Side-chain substitutions in a minibinder against a TfoX C-terminal domain

A surface that mixes hydrophobic and polar groups poses a double problem: a binder must cover the hydrophobic side chains without leaving the nearby polar ones stripped of water and short of partners. The site on this target, a TfoX C-terminal domain-containing protein from Pseudomonadota, was of that kind. Three leucines and a tryptophan lay on helices among an asparagine, an arginine and an aspartate, with a serine in an adjoining loop.

Target sequence: MHMLASAGIESEAQLRELGAVAAYAAVQRAGFKPSLNLLWAIEGALSNRHWQDVAHDDRLDLLLALDHFLGHTN

Starting minibinder, 90 residues: SNPIVDERRRALRAARRAKRERGEESEEALLIIDIMEEVLDAMASLGRRIGESESERAVAAGGAGVSSPDAIRFVLYYRLFNTLLRILLA

Predicted structure:
């Protein structure tokens, strides 16, 4: 994914080390406006699931985790 | 019905109307709206379990001193809804 590379994430090993939430946040921090579909696509790649399955089963849990990550200093 | 959920549902309806009138119903906007409706439904279920008074108190406190798992999750969903609303309207 072009946005991931631009955020400094260039390998599956790096992506797996960060996890989907931190990787998505890094893309945002790099100045992109990634679609929420990117979030489940990353999680799908890491957990070896189709992104549609992630989006149907886990999207609220992923979004709660993302919201917490972005505001966790509170 | 829960007053907090009812008020947020009205805010979503207003935001949807504004996006439609401006021709800004992109695939991403429709996805965000769909997620926001799912969040509202989850909040409605939690609100029925904890009641109006606890819902209002928990939101007002921002989750501080809230020990009920359902009330904590209600506040988390409230925050998520507001984040999604900001993204939608940006």
């Amino acid at each position: 994914m072009h946005m991931l590379a631009s955020a400094g994430i260039e390998s599956e090993a790096q992506l797996r080390e960060l996890g989907a939430v931190a990787a998505y946040a890094a893309v945002q921090r790099a100045g992109f406006k990634p679609s929420l579909n990117l979030l489940w696509a990353i999680e799908g790649a890491l957990s070896n699931r189709h992104w549609q399955d992630v989006a149907h089963d886990d999207r609220l849990d992923l979004l709660l985790a993302l919201d917490h990550f972005l505001g966790h200093t509170n | 019905s829960n007053p907090i959920v009812d008020e947020r549902r009205r805010a979503l309806r207003a935001a949807r109307r504004a996006k439609r009138e401006r021709g800004e119903e992109s695939e991403e906007a429709l996805l965000i709206i769909d997620i926001m409706e799912e969040v509202l439904d989850a909040m409605a279920s939690l609100g029925r379990r904890i009641g109006e008074s606890e819902s209002e108190r928990a939101v007002a406190a921002g989750g501080a001193g809230v020990s009920s798992p359902d009330a904590i999750r209600f506040v988390l969903y409230y925050r998520l809804f507001n984040t999604l609303l900001r993204i939608l309207l940006a």

Every verdict on binding came from a computed assessment of a predicted structure; nothing was measured.

The starting binder met the target with helices 2 and 4. Each design made one substitution in the reference, meaning the best design so far, and replaced it only if predicted binding was stronger.

Design 1. Leu31→Gln changed a residue on binder helix 2 that rested against the target's Trp40. Predicted binding was much stronger, and this design became the reference. Gln31 formed hydrogen bonds to the target's Asn37 and Trp40, although the binder's Glu28 lost its hydrogen bond to target Ser35. Leucine offered only a nonpolar surface, whereas an amide can both donate and accept hydrogen bonds. The gain probably came from satisfying target polar groups that leucine could not.

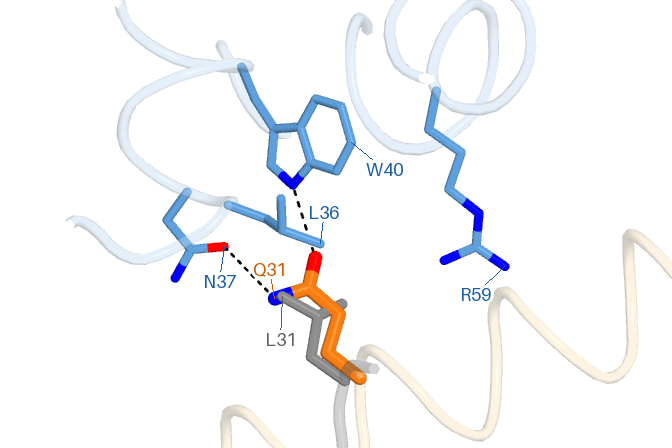
Leu31→Gln, with the old side chain in gray, the new one in orange, and target Leu36, Asn37, Trp40 and Arg59 in blue. Throughout, dashed lines are the polar contacts of just the one model drawn; the discussion ignores those that don't recur across predictions.

Design 2. Leu76→Ala shortened a helix 4 side chain that only grazed the target's Leu64. The result was stronger predicted binding, so Ala76 was carried forward with Gln31. Alanine made the same marginal contact, and the salt bridge between binder Arg79 and target Asp67 disappeared. These contacts did not explain the improvement.

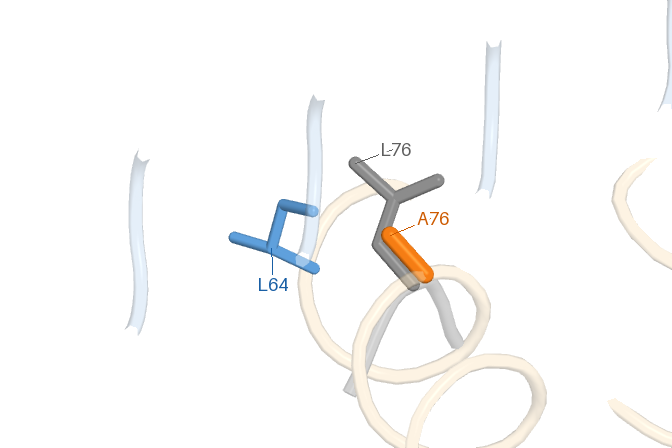
Leu76→Ala beside target Leu64.

Design 3. Asp34→Glu lengthened an acidic residue on helix 2 that formed a salt bridge with the target's Arg59. Predicted binding weakened, and Asp34 stayed. Glutamate preserved the bridge and also lay against Arg59, so no lost contact accounted for the result. Its extra methylene group may have made the side chain more costly to hold in position.

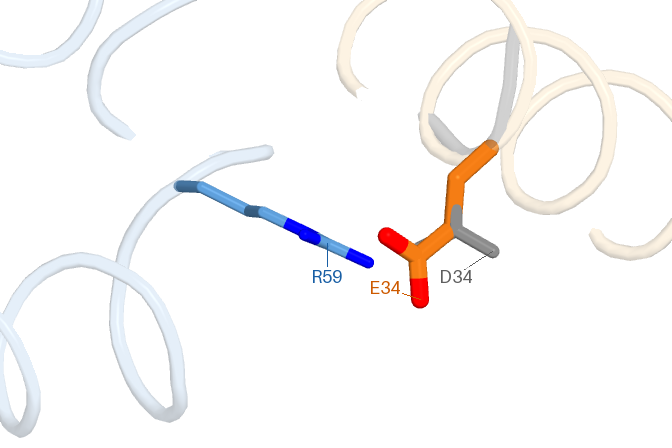
Asp34→Glu beside target Arg59.

Design 4. Ile35→Arg replaced a helix 2 residue that sat against the target's Arg59 and Leu63. Binding was predicted to be much weaker, and the substitution was dropped. The binder could not be placed on the target with confidence, leaving its new contacts unknown. A long, positively charged side chain was probably a poor match for a space bounded by a leucine and another arginine.

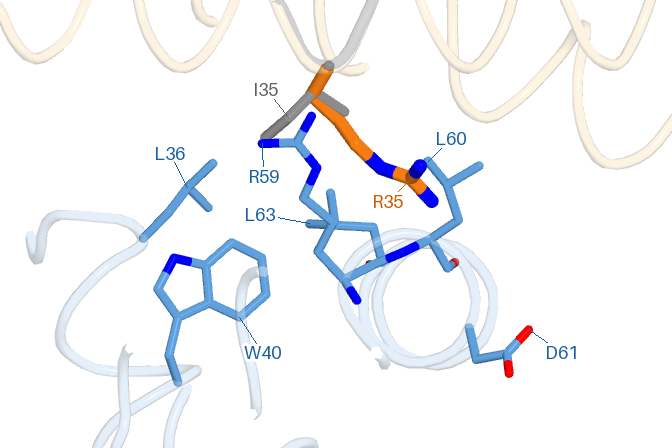
Ile35→Arg laid onto the reference pose, with target residues including Trp40, Arg59, Leu60 and Leu63.

Design 5. Glu28→Ala trimmed a helix 2 residue that touched the target's Ser35 and hydrogen-bonded to the backbone of its Leu36. This design had weaker predicted binding and was set aside. Ala28 made no persistent contact with the target. The glutamate had probably secured this end of the helix through a hydrogen bond that a methyl group could not supply.

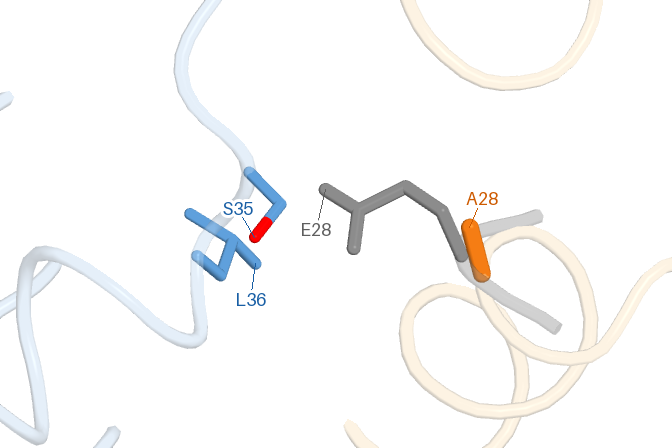
Glu28→Ala with target Ser35 and Leu36.

Design 6. Ile87→Glu put a charge on helix 4, at a position with no lasting target contact. Predicted binding became stronger, and Glu87 joined Gln31 and Ala76 in the reference. The glutamate made no lasting contact either, so the cause was unclear. Better solvation or a longer-range electrostatic effect was possible.

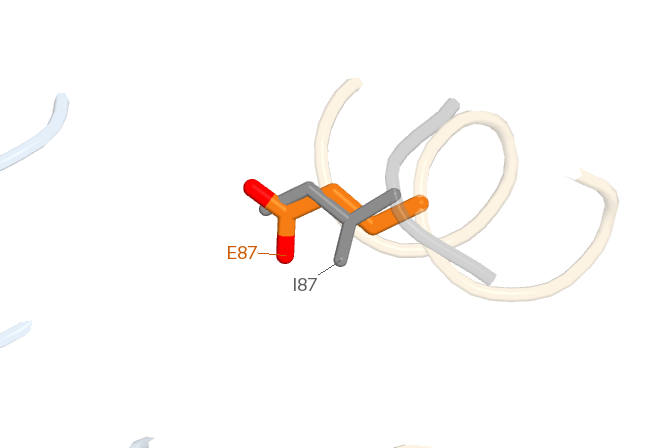
Ile87→Glu, with no target residue near enough to be drawn.

Design 7. Arg79→Lys exchanged one positive residue for another on helix 4, where the arginine now only brushed the target's Asp67. Predicted binding was essentially unchanged, and the reference kept Arg79. Lysine touched Asp67 just as lightly, which suggested that little depended on the form of the charged group.

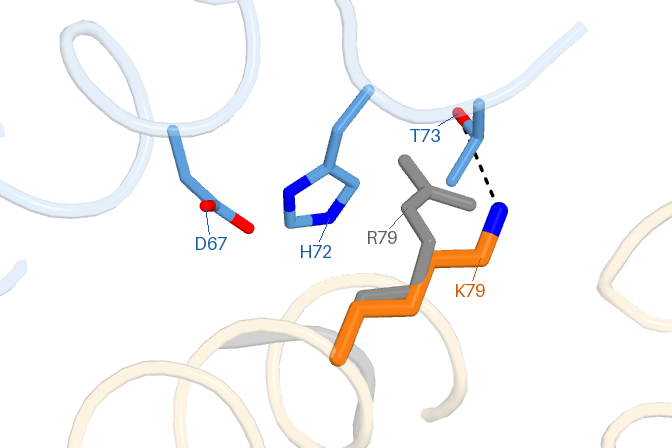
Arg79→Lys with target Asp67, His72 and Thr73.

Design 8. Gln31→Ser placed a smaller polar residue where glutamine hydrogen-bonded to the target's Asn37 and Trp40. The prediction was for weaker binding, so Gln31 remained. Serine held no consistent contact with the target. Its hydroxyl can form hydrogen bonds, but the side chain was probably too short to reach these partners.

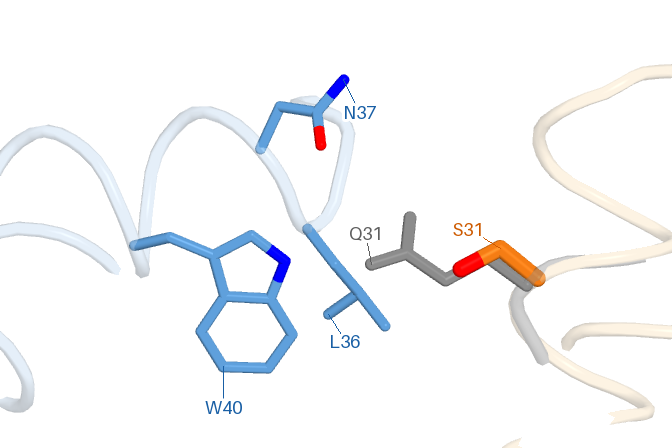
Gln31→Ser with target Leu36, Asn37 and Trp40.

Design 9. Glu52→Pro altered a helix 3 residue that had no regular contact with the target. Predicted binding stayed about the same, and the substitution was not adopted. Pro52 also lay outside the interface. Proline often disturbs a helix, but any disturbance here apparently did not reach the binding face.

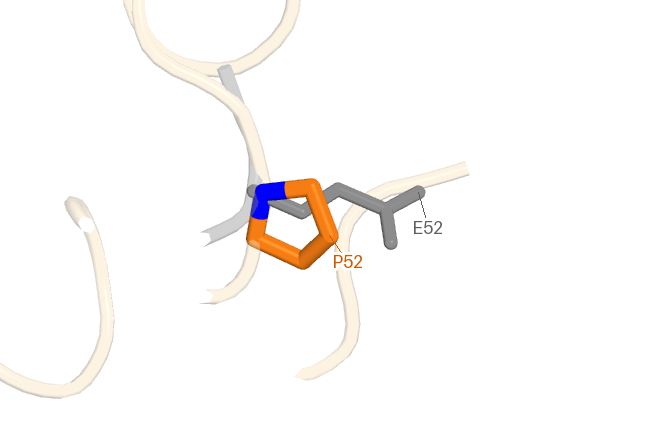
Glu52→Pro, with no target residue close enough to appear.

Design 10. Val39→Phe enlarged a helix 2 residue that lightly touched the target's Leu60. Much weaker predicted binding followed, and Val39 was retained. No reliable arrangement of the complex emerged. The aromatic ring may have crowded the target or the binder's own helices, since a light contact need not mean that there is room to spare.

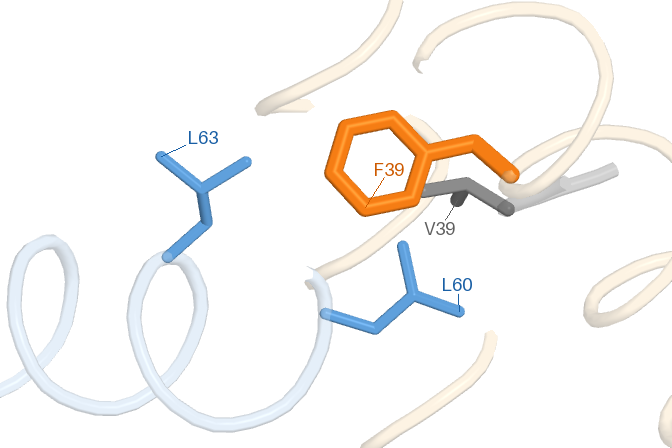
Val39→Phe with target Leu60 and Leu63.

Design 11. Ala61→Ser added a hydroxyl to a helix 3 residue that did not engage the target. There was no appreciable change in predicted binding, and the reference stood. Serine found no steady partner on the target either, consistent with this part of helix 3 contributing little to recognition.

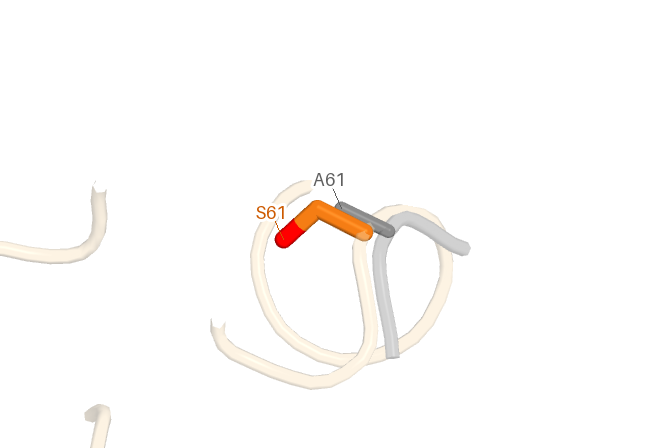
Ala61→Ser, with no target residue within drawing distance.

Design 12. Leu80→Arg changed a helix 4 residue nestled against the target's Leu63 and Leu64. Predicted binding was much weaker, and Leu80 was kept. Arg80 still touched Leu63 and gained a salt bridge to target Asp67, but no longer covered Leu64. Elsewhere, binder Thr83 lost its hydrogen bond to Asp67, and binder Glu28 lost its contacts with target Ser35 and the Leu36 backbone. The new ion pair apparently could not repay the loss of hydrophobic packing, and the distant changes suggested that the binder had shifted.

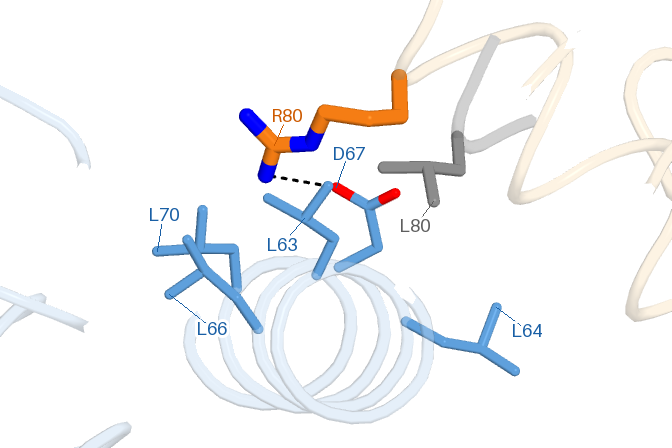
Leu80→Arg with target residues including Leu63, Leu64 and Asp67.

Design 13. Gln31→Trp substituted a large aromatic group for the amide that bonded to the target's Asn37 and Trp40. This made predicted binding much weaker, and the reference was left as it was. The modelled complex was too uncertain for contacts to be assigned. An indole was probably too bulky here, and it lacks glutamine's hydrogen-bond-accepting oxygen.

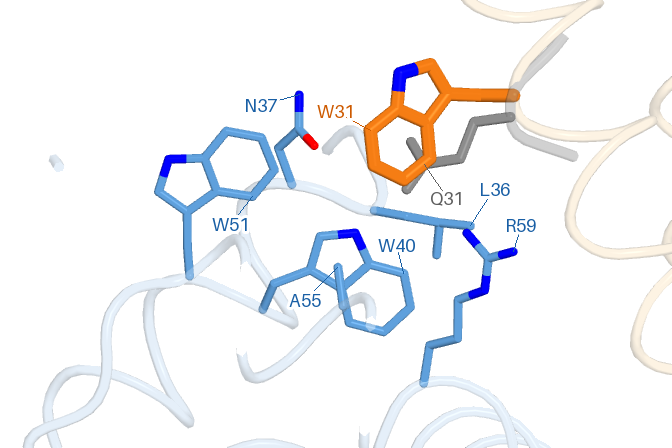
Gln31→Trp with target residues including Asn37, Trp40, Trp51 and Arg59.

Design 14. Thr83→Asn replaced a helix 4 residue that hydrogen-bonded to the target's Asp67. Predicted binding was comparable to that of the reference, which retained Thr83. Asparagine maintained the hydrogen bond, so either donor seemed adequate. A salt bridge also appeared between binder Arg73 and target Asp61, without evident net benefit.

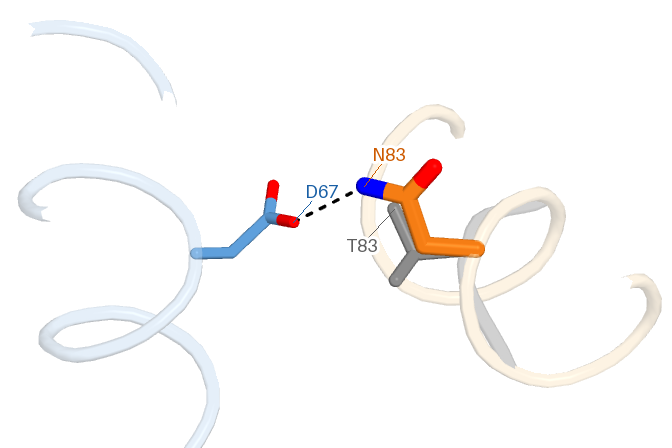
Thr83→Asn beside target Asp67.

Design 15. Gln31→His set a polar ring in place of the glutamine that paired with the target's Asn37 and Trp40. Predicted binding came out weaker, and histidine was not carried forward. His31 lay against Trp40 but made neither hydrogen bond. Its rigid ring probably could not present a donor and an acceptor where the more flexible glutamine did.

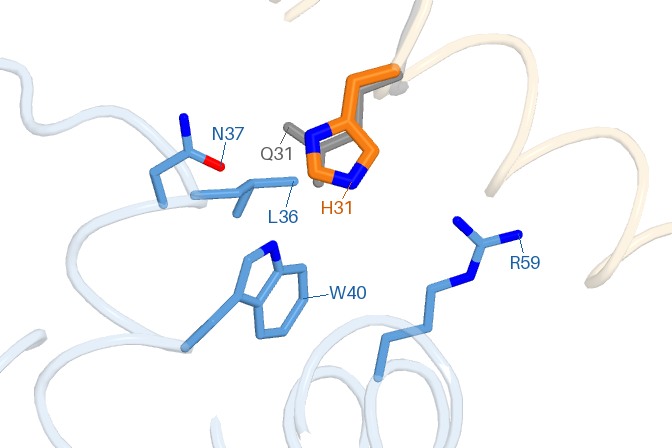
Gln31→His with target Leu36, Asn37, Trp40 and Arg59.

Design 16. Tyr78→Phe removed a hydroxyl from a helix 4 residue with no sustained target contact. The substitution made little difference to predicted binding and was not kept. Phe78 likewise stayed out of the interface, so the hydroxyl appeared to play no important part there.

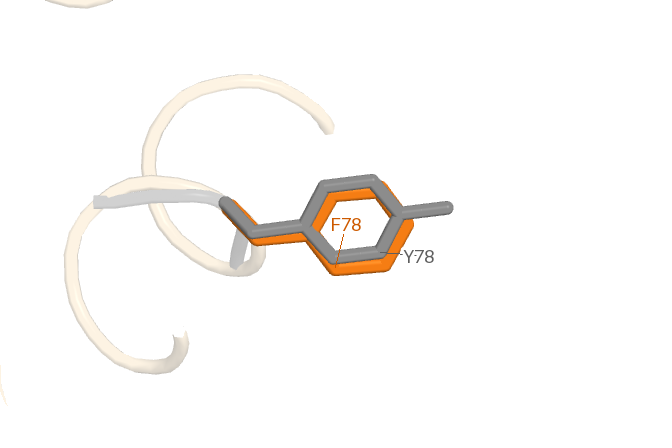
Tyr78→Phe, with no target residue near enough to show.

Design 17. Ile35→Phe introduced a larger hydrophobic residue where isoleucine contacted the target's Arg59 and Leu63. Predicted binding was much weaker than for the reference, and Ile35 stayed. The binder's placement was uncertain, so no new contacts could be read. Because arginine had also fared badly here, the likeliest shared cause was size or shape; hydrophobicity alone was not sufficient.

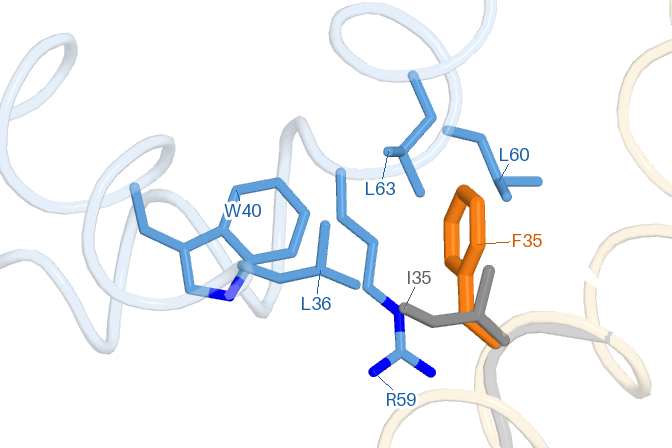
Ile35→Phe laid onto the reference pose, with target Leu36, Trp40, Arg59, Leu60 and Leu63.

The best design overall was design 6, which combined Leu31→Gln, Leu76→Ala and Ile87→Glu. Its predicted binding was much stronger than that of the starting binder, and its interface was modelled with confidence.

Final sequence: SNPIVDERRRALRAARRAKRERGEESEEALQIIDIMEEVLDAMASLGRRIGESESERAVAAGGAGVSSPDAIRFVAYYRLFNTLLRELLA

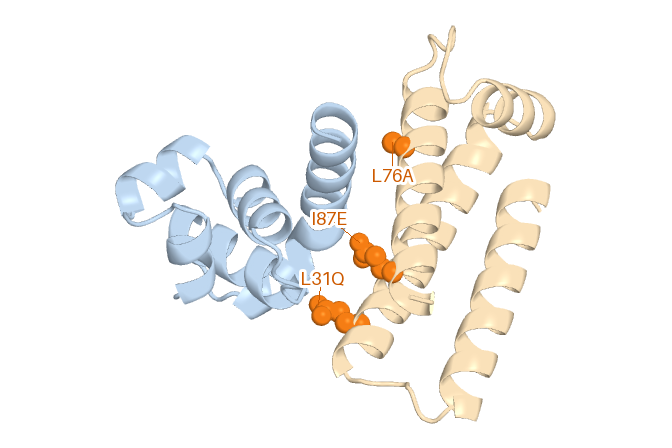
The whole final complex, with the target in pale blue, the binder in pale orange, and the substituted side chains Gln31, Ala76 and Glu87 as orange spheres.

For this target, the predictions favored a closely fitted hydrophobic center with polar residues of suitable reach around it. In the center, binder Ile35 lay against target Arg59 and Leu63, and binder Leu80 against target Leu63 and Leu64; both positions did best with these medium-sized aliphatic side chains. Binder Tyr77 covered target Leu60 and Leu64, and binder Glu38 touched Leu60 while pairing with Arg59, although neither was varied.

Among the binder's polar positions, the predictions favored glutamine at 31 for the target's Asn37 and Trp40, glutamate at 28 for its Leu36 backbone, and aspartate over glutamate at 34 for its Arg59. Either threonine or asparagine at 83 served as a donor to target Asp67. Alanine at 76 and glutamate at 87 were also preferred, for reasons the contacts did not reveal. The choices to avoid were bulky residues at 35 and 39, arginine at 80 even when it gained a salt bridge, and side chains at 28 or 31 that gave up the hydrogen bonds.